A leucine on a helix of the target, a DUF2293 domain-containing protein from Mesorhizobium, sits in a nonpolar patch bordered by charged residues. The binder facing it is a nanobody.

Target: MKAPTNRRRAIAKALTTLLPLAPYADIEKIRADAGRAHLHNLPPSISVWLATIAHIRHVHTDYEKLLAEGYDRDSARFFVIEQTNIVLTRWRATRLLDSDEEEE

Starting binder: QLQLVESGGGLVQPGGSLRLSCEASGFDYVEILSGWYRQAPGKQRELVAYIISRSDISYADSVKGRFTISRDNAKNTVYLQMNSLRPEDTAIYYCAKVVEDPDGEFEFYWGKGTPVTVSS

The two are predicted to dock like this:
Amino acid sequence: MKAPTNRRRAIAKALTTLLPLAPYADIEKIRADAGRAHLHNLPPSISVWLATIAHIRHVHTDYEKLLAEGYDRDSARFFVIEQTNIVLTRWRATRLLDSDEEEE
Amino acid sequence: QLQLVESGGGLVQPGGSLRLSCEASGFDYVEILSGWYRQAPGKQRELVAYIISRSDISYADSVKGRFTISRDNAKNTVYLQMNSLRPEDTAIYYCAKVVEDPDGEFEFYWGKGTPVTVSS
Repeated sequence: MKAPTNRRRAIAKALTTLLPLAPYADIEKIRADAGRAHLHNLPPSISVWLATIAHIRHVHTDYEKLLAEGYDRDSARFFVIEQTNIVLTRWRATRLLDSDEEEE
Repeated sequence: QLQLVESGGGLVQPGGSLRLSCEASGFDYVEILSGWYRQAPGKQRELVAYIISRSDISYADSVKGRFTISRDNAKNTVYLQMNSLRPEDTAIYYCAKVVEDPDGEFEFYWGKGTPVTVSS
């Protein structure tokens, strides 16, 4: 299901702002994911952010390998935060993942 | 299926405070984002606040400095502390969550809503 025209434009703008140097193939996948109906209720910039970190995690980190080795999803997500941020930095992303590091 | 139940709404005078709670129950999913939306009569539902992590929190401009979102993972509960309430804050408040299911797909869930009325 495609997003409405105005939302598609907002997603495209958010992608350009967030990921100025991401490869074309990665951008097209993230664009499609950000436009899915399940993210419709979020601001476009947040839909793009969530789609970005999910894409990088599944495609460009050891996340799937960790799951196959028996790690639970929360542990696997935690272990690949650094790897995800390396990719974000390479793409000159305007934000990075926080590690949820501050336990009080 | 994830179920979200809000509580803590009610009638309060301008300048007063309320604390909304959203308790989640159901199948375990990886929680990605929790948020609060509100809908006043005759208006579109609008995002009020969201939390992705302790250091990744955002607020609508109309509530900055007055509302605080927080999360207690041990209780599987998200809160919205609403201070200095104004008549314009009158709305039904909805909890929302984005989760990732076992197949890696995002799912968006709404709560039932809790009414908040700010009136003399």

That leucine is target L50; numbering is sequential along each chain, not by antibody convention. All structures and effects here are computed, not measured. Each candidate edits the template, the best design so far. Edited positions belong to the binder, and their contact partners to the target.

## Candidate 1

Q: In CDR2, Y50 rests on I46 and S53 has no steady partner. With Y to F at position 50 and S to N at position 53, is the target bound less or more avidly?

A: Less avidly, by prediction. F50 keeps I46 and N53 hydrogen-bonds to R77, so the contacts leave the decline unexplained.

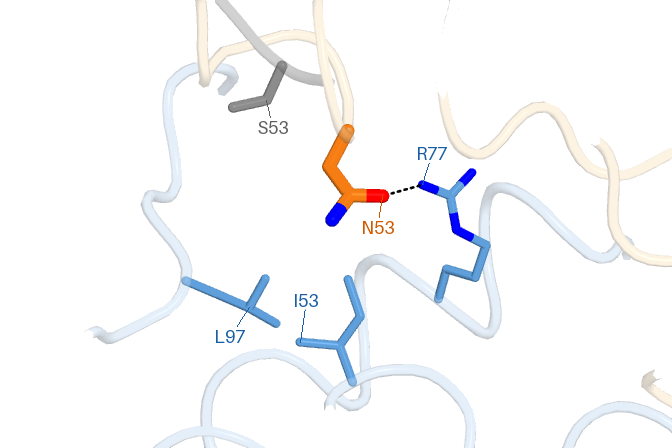
S to N at position 53 near target I53, R77 and L97, with the old binder overlaid on the new pose (old side chain gray, new orange, target blue). Throughout, dashed lines are the polar contacts of just the one model drawn; a bond that most other predictions lack is treated as absent in the text.

## Candidate 2

Q: In CDR3, G104 grazes H58 and F108 lies against H38 and N41. Good or bad for binding: G to T at position 104 with F to V at position 108?

A: Very bad, as modelled. No reliable pose emerges. Valine may be too short, or threonine may restrict the loop.

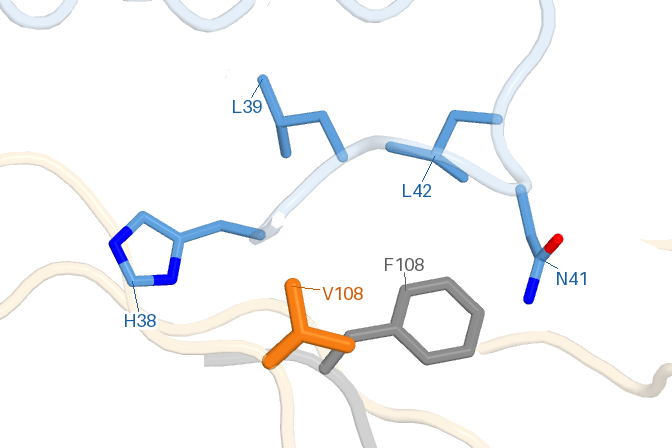
F to V at position 108 near target H38, N41 and L42.

## Candidate 3

Q: E100 pairs with R57 and hydrogen-bonds to H58; F106 covers L39, L50 and A54. Might E to K at position 100 with F to Y at position 106 bind more poorly?

A: Yes, far poorer binding is expected. The pose is uncertain, but lysine could repel R57, and tyrosine's hydroxyl may suit the nonpolar patch badly.

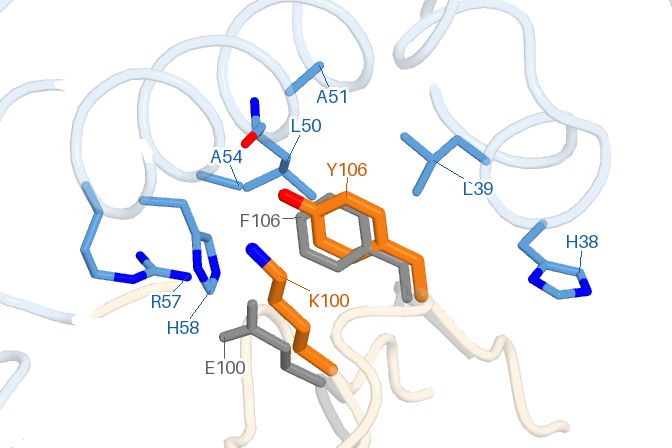
E to K at position 100 and F to Y at position 106, overlaid on the template's pose, near target L50, R57 and H58.

## Candidate 4

Q: D56 forms a salt bridge with R95; F108 meets H38 and N41. What is the expected effect of D to K at position 56 with F to N at position 108?

A: Expected to diminish binding greatly. K56 contacts E101 instead, and N108 retains only H38. Losing the charge pair and the ring may both matter.

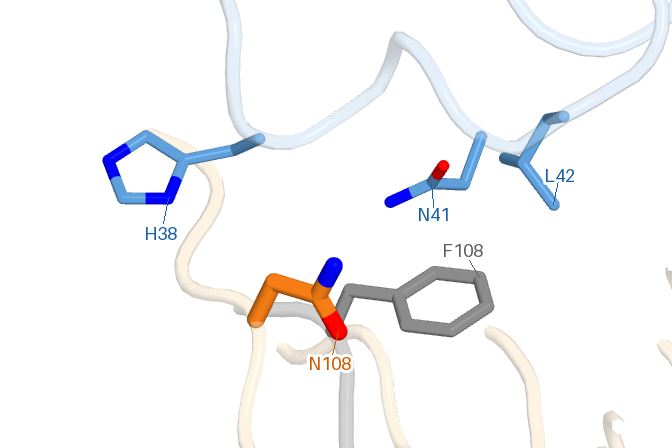
F to N at position 108 near target H38, N41 and L42.

## Candidate 5

Q: S55 brushes D98; F108 meets H38 and N41. Were the binder to carry S to R at position 55 and F to M at position 108, how would it fare?

A: Likely worse, so the start remains the template. R55 gains a backbone hydrogen bond to D98 and a salt bridge with D100, but M108 holds only N41. Position 108 may prefer a ring.

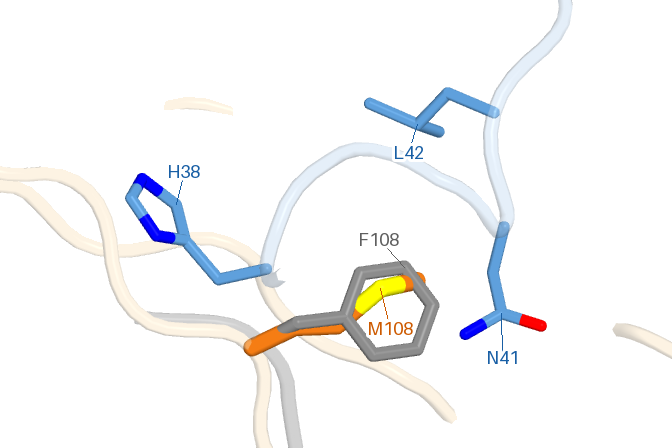
F to M at position 108 near target H38, N41 and L42.

## Candidate 6

Q: D56 pairs with R95; F106 covers L39, L50 and A54. True or false: D to F at position 56 with F to M at position 106 changes binding very little.

A: False; predicted binding improves, and this becomes the template. F56 lies against I46, W49 and R95, while M106 touches L50 and hydrogen-bonds through its backbone to H38. Added nonpolar contact may outweigh the lost salt bridge.

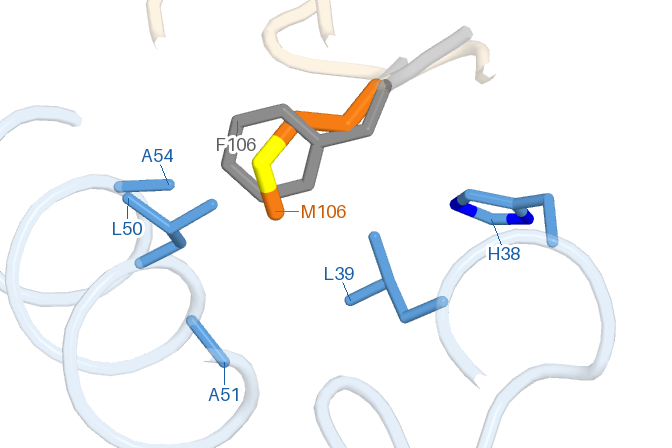
F to M at position 106 near target H38, L39 and L50.

## Candidate 7

Q: F56 contacts I46, W49 and R95; E107 skims H38. With F to Q at position 56 and E to W at position 107, is the target bound less or more avidly?

A: About equally, by prediction; the template stays. Q56 hydrogen-bonds to W49 and R95, and W107 leans on H38, perhaps offsetting the lost I46 contact.

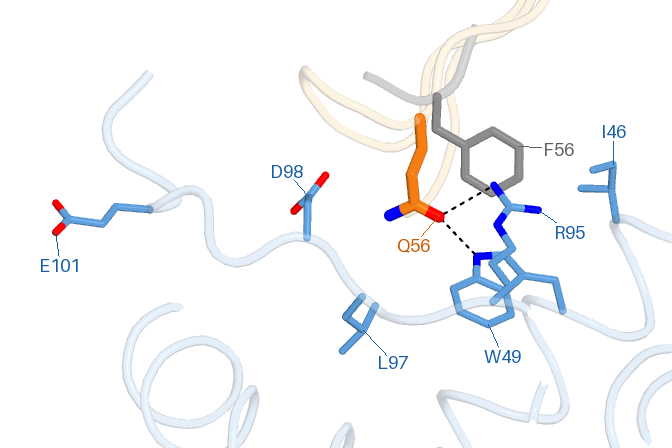
F to Q at position 56 near target I46, W49 and R95.

## Candidate 8

Q: M106 touches L50 and bonds to H38, which E107 skims. Good or bad for binding: M to L at position 106 with E to Y at position 107?

A: Good, as modelled; both edits carry forward. L106 adds L39, binder L33 and V98 reach L50, and Y107 only skims H38. Branched leucine plausibly fits more snugly, though neither edit is tested alone.

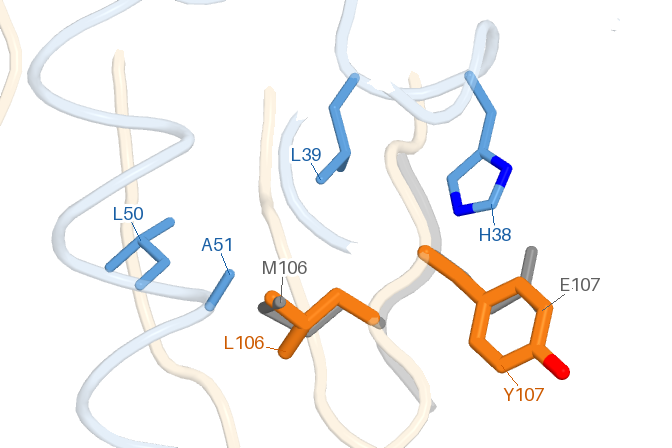
M to L at position 106 and E to Y at position 107 near target H38, L39 and L50.

## Candidate 9

Q: F56 contacts I46, W49 and R95; L106 contacts H38, L39 and L50. Might F to W at position 56 with L to H at position 106 bind more poorly?

A: Yes, poorer binding is expected. W56 keeps the same partners, but H106 loses L39, and binder L33 and V98 leave L50. Histidine may be too polar here.

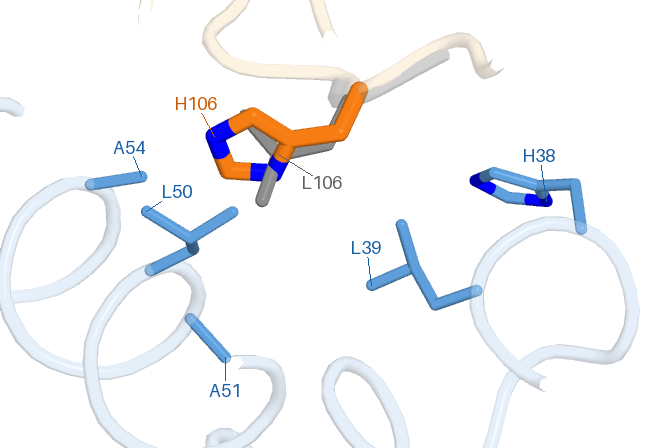
L to H at position 106 near target H38, L39 and L50.

## Candidate 10

Q: F56 contacts I46, W49 and R95; G104 grazes A54 and H58. What should F to W at position 56 with G to L at position 104 do?

A: They are expected to diminish binding. W56 keeps those partners and L104 reaches H58, Y63 and E64, but binder L106 loses L39. Extra bulk at either position may disturb the fit.

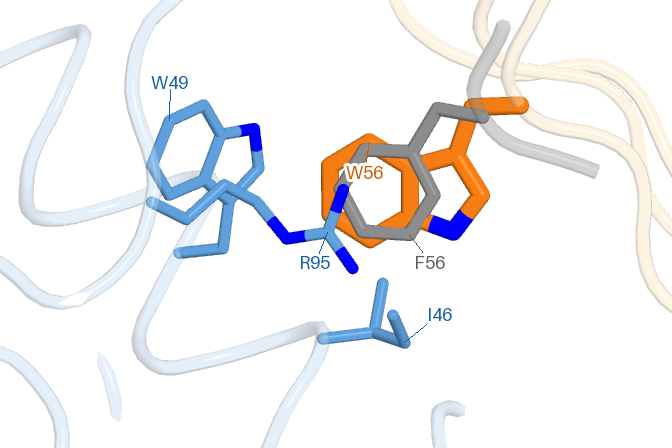
F to W at position 56 near target I46, W49 and R95.

## Candidate 11

Q: E31 in CDR1 has no steady partner; P102 brushes H58 and R73. How would the binder fare with E to I at position 31 and P to D at position 102?

A: Likely better, making this the template. D102 forms a salt bridge with R73, the probable reason, although I31, still without a partner, could help indirectly.

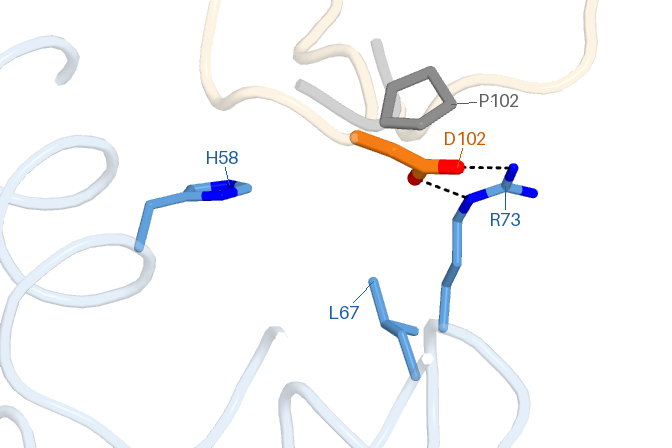
P to D at position 102 near target H58, L67 and R73.

## Candidate 12

Q: S53 skims D98, D100 and E101; D102 pairs with R73. True or false: S to Y at position 53 with D to I at position 102 changes binding very little.

A: False; predicted binding deteriorates sharply. Y53 merely grazes I53, R57 and R77, and I102 grazes H58. Losing the salt bridges to R73 and from binder R54 to D100 probably contributes.

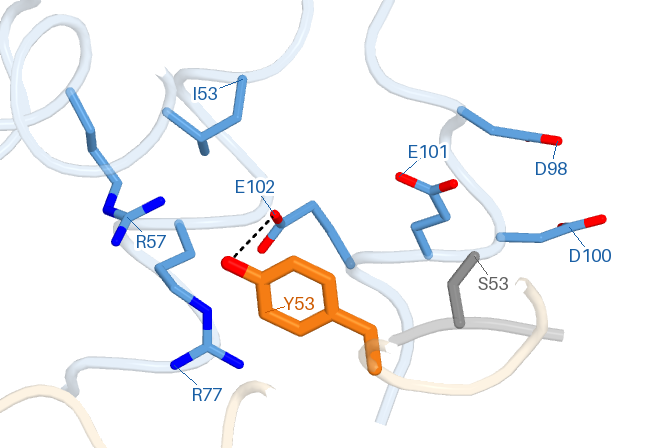
S to Y at position 53 near target I53, R57, R77 and D98.

## Candidate 13

Q: S55 hydrogen-bonds to D98; E105 pairs with R36. With S to K at position 55 and E to Q at position 105, is the target bound less or more avidly?

A: About equally, as computed; the template stays. Both interactions fade to glancing contacts, suggesting they contribute little, perhaps because water competes for them.

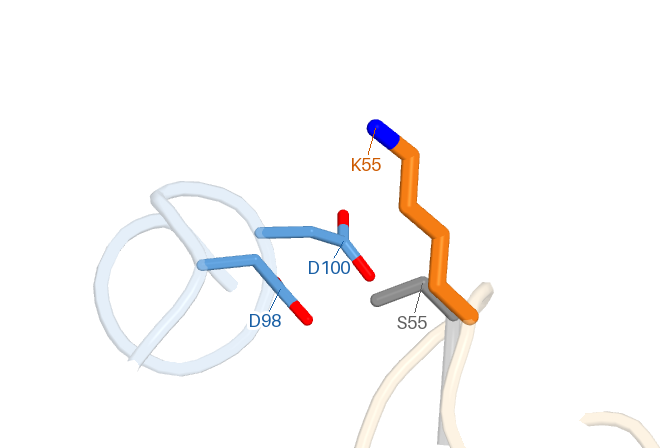
S to K at position 55 near target D98 and D100.

## Candidate 14

Q: L33 rests on L42 and L50; L106 covers L39, L50 and A51. Good or bad for binding: L to V at position 33 with L to Y at position 106?

A: Very bad, by prediction. V33 loses L42, while Y106 trades A51 for A54 and hydrogen-bonds to L50's backbone. Shrinking one side chain and enlarging the other may spoil their joint fit.

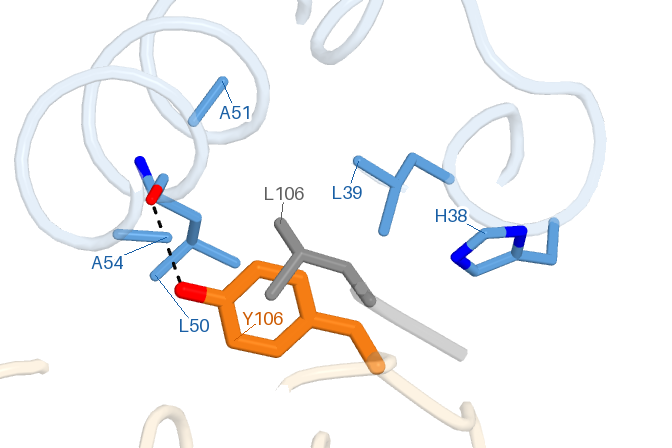
L to Y at position 106 near target L39, L50 and A54.

## Candidate 15

Q: R54 pairs with D100 and E103; V98 touches L42 and L50. Might R to H at position 54 with V to L at position 98 bind more poorly?

A: Yes, far poorer binding is expected. H54 scarcely reaches D100, L98 shifts to L39, and binder F56 loses W49 and R95. Short, mostly neutral histidine probably cannot replace arginine, and leucine may crowd the patch.

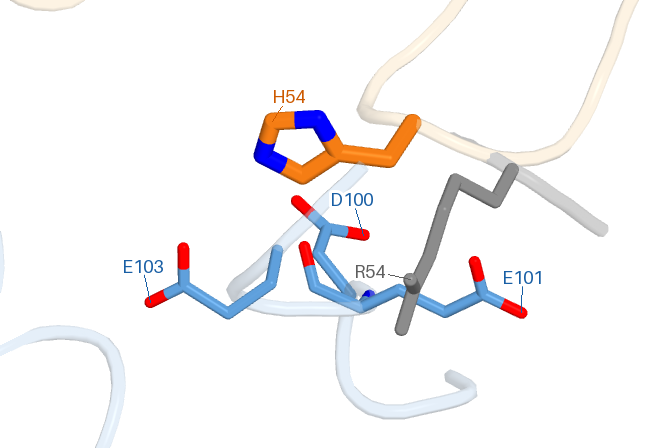
R to H at position 54 near target D100, E101 and E103.

## Candidate 16

Q: S53 skims D98, D100 and E101; S55 hydrogen-bonds to D98. What is the expected effect of S to T at position 53 with S to R at position 55?

A: Little effect is expected; the template stays. T53 grazes D98 and R55 forms a salt bridge with it, but binder R54 loses its bridge to D100, possibly an even trade.

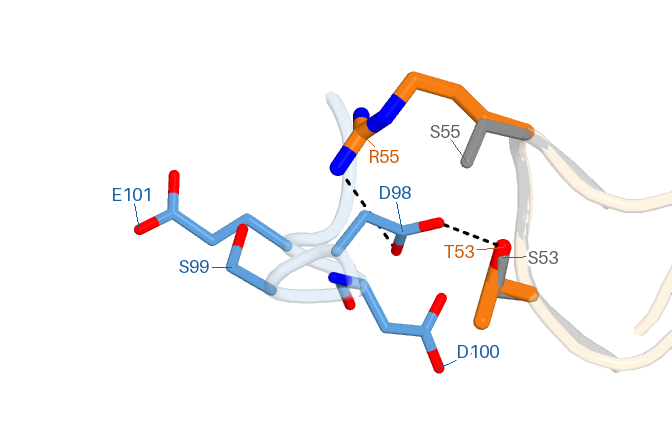
S to T at position 53 and S to R at position 55 near target D98 and D100.

## What the target favors

Candidate 11 is best overall, with a confidently modelled interface and far better predicted binding than the start. It carries I31, F56, D102, L106 and Y107.

Final binder: QLQLVESGGGLVQPGGSLRLSCEASGFDYVIILSGWYRQAPGKQRELVAYIISRSFISYADSVKGRFTISRDNAKNTVYLQMNSLRPEDTAIYYCAKVVEDDDGELYFYWGKGTPVTVSS

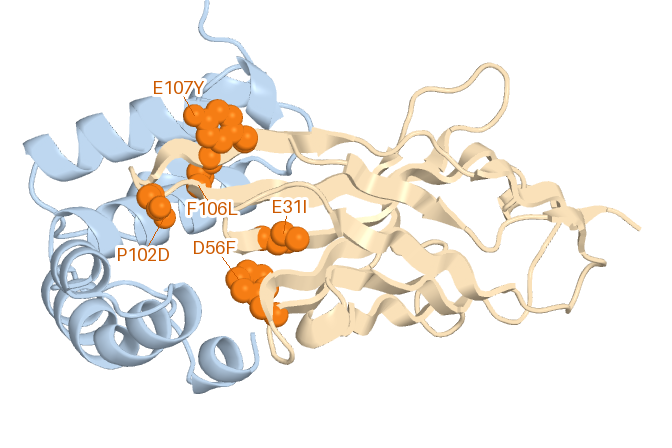
The final complex, target pale blue and binder pale orange, with side chains that differ from the start as orange spheres.

Because edits come in pairs, individual preferences are inferences. The predictions favor aliphatic binder residues L33, V98 and L106 around target L50, F56 against target I46 and W49, and F108 beside target N41. Glutamine at position 56 is tolerated alongside W107.

Around this core, they favor complementary charges: binder R54 facing target D100 and E103, binder E100 facing target R57 and R77, and binder D102 facing target R73. Binder positions 55 and 105 appear forgiving.

The predictions disfavor designs that remove those key charges, put polar rings at position 106, enlarge G104 or give up the ring at position 108.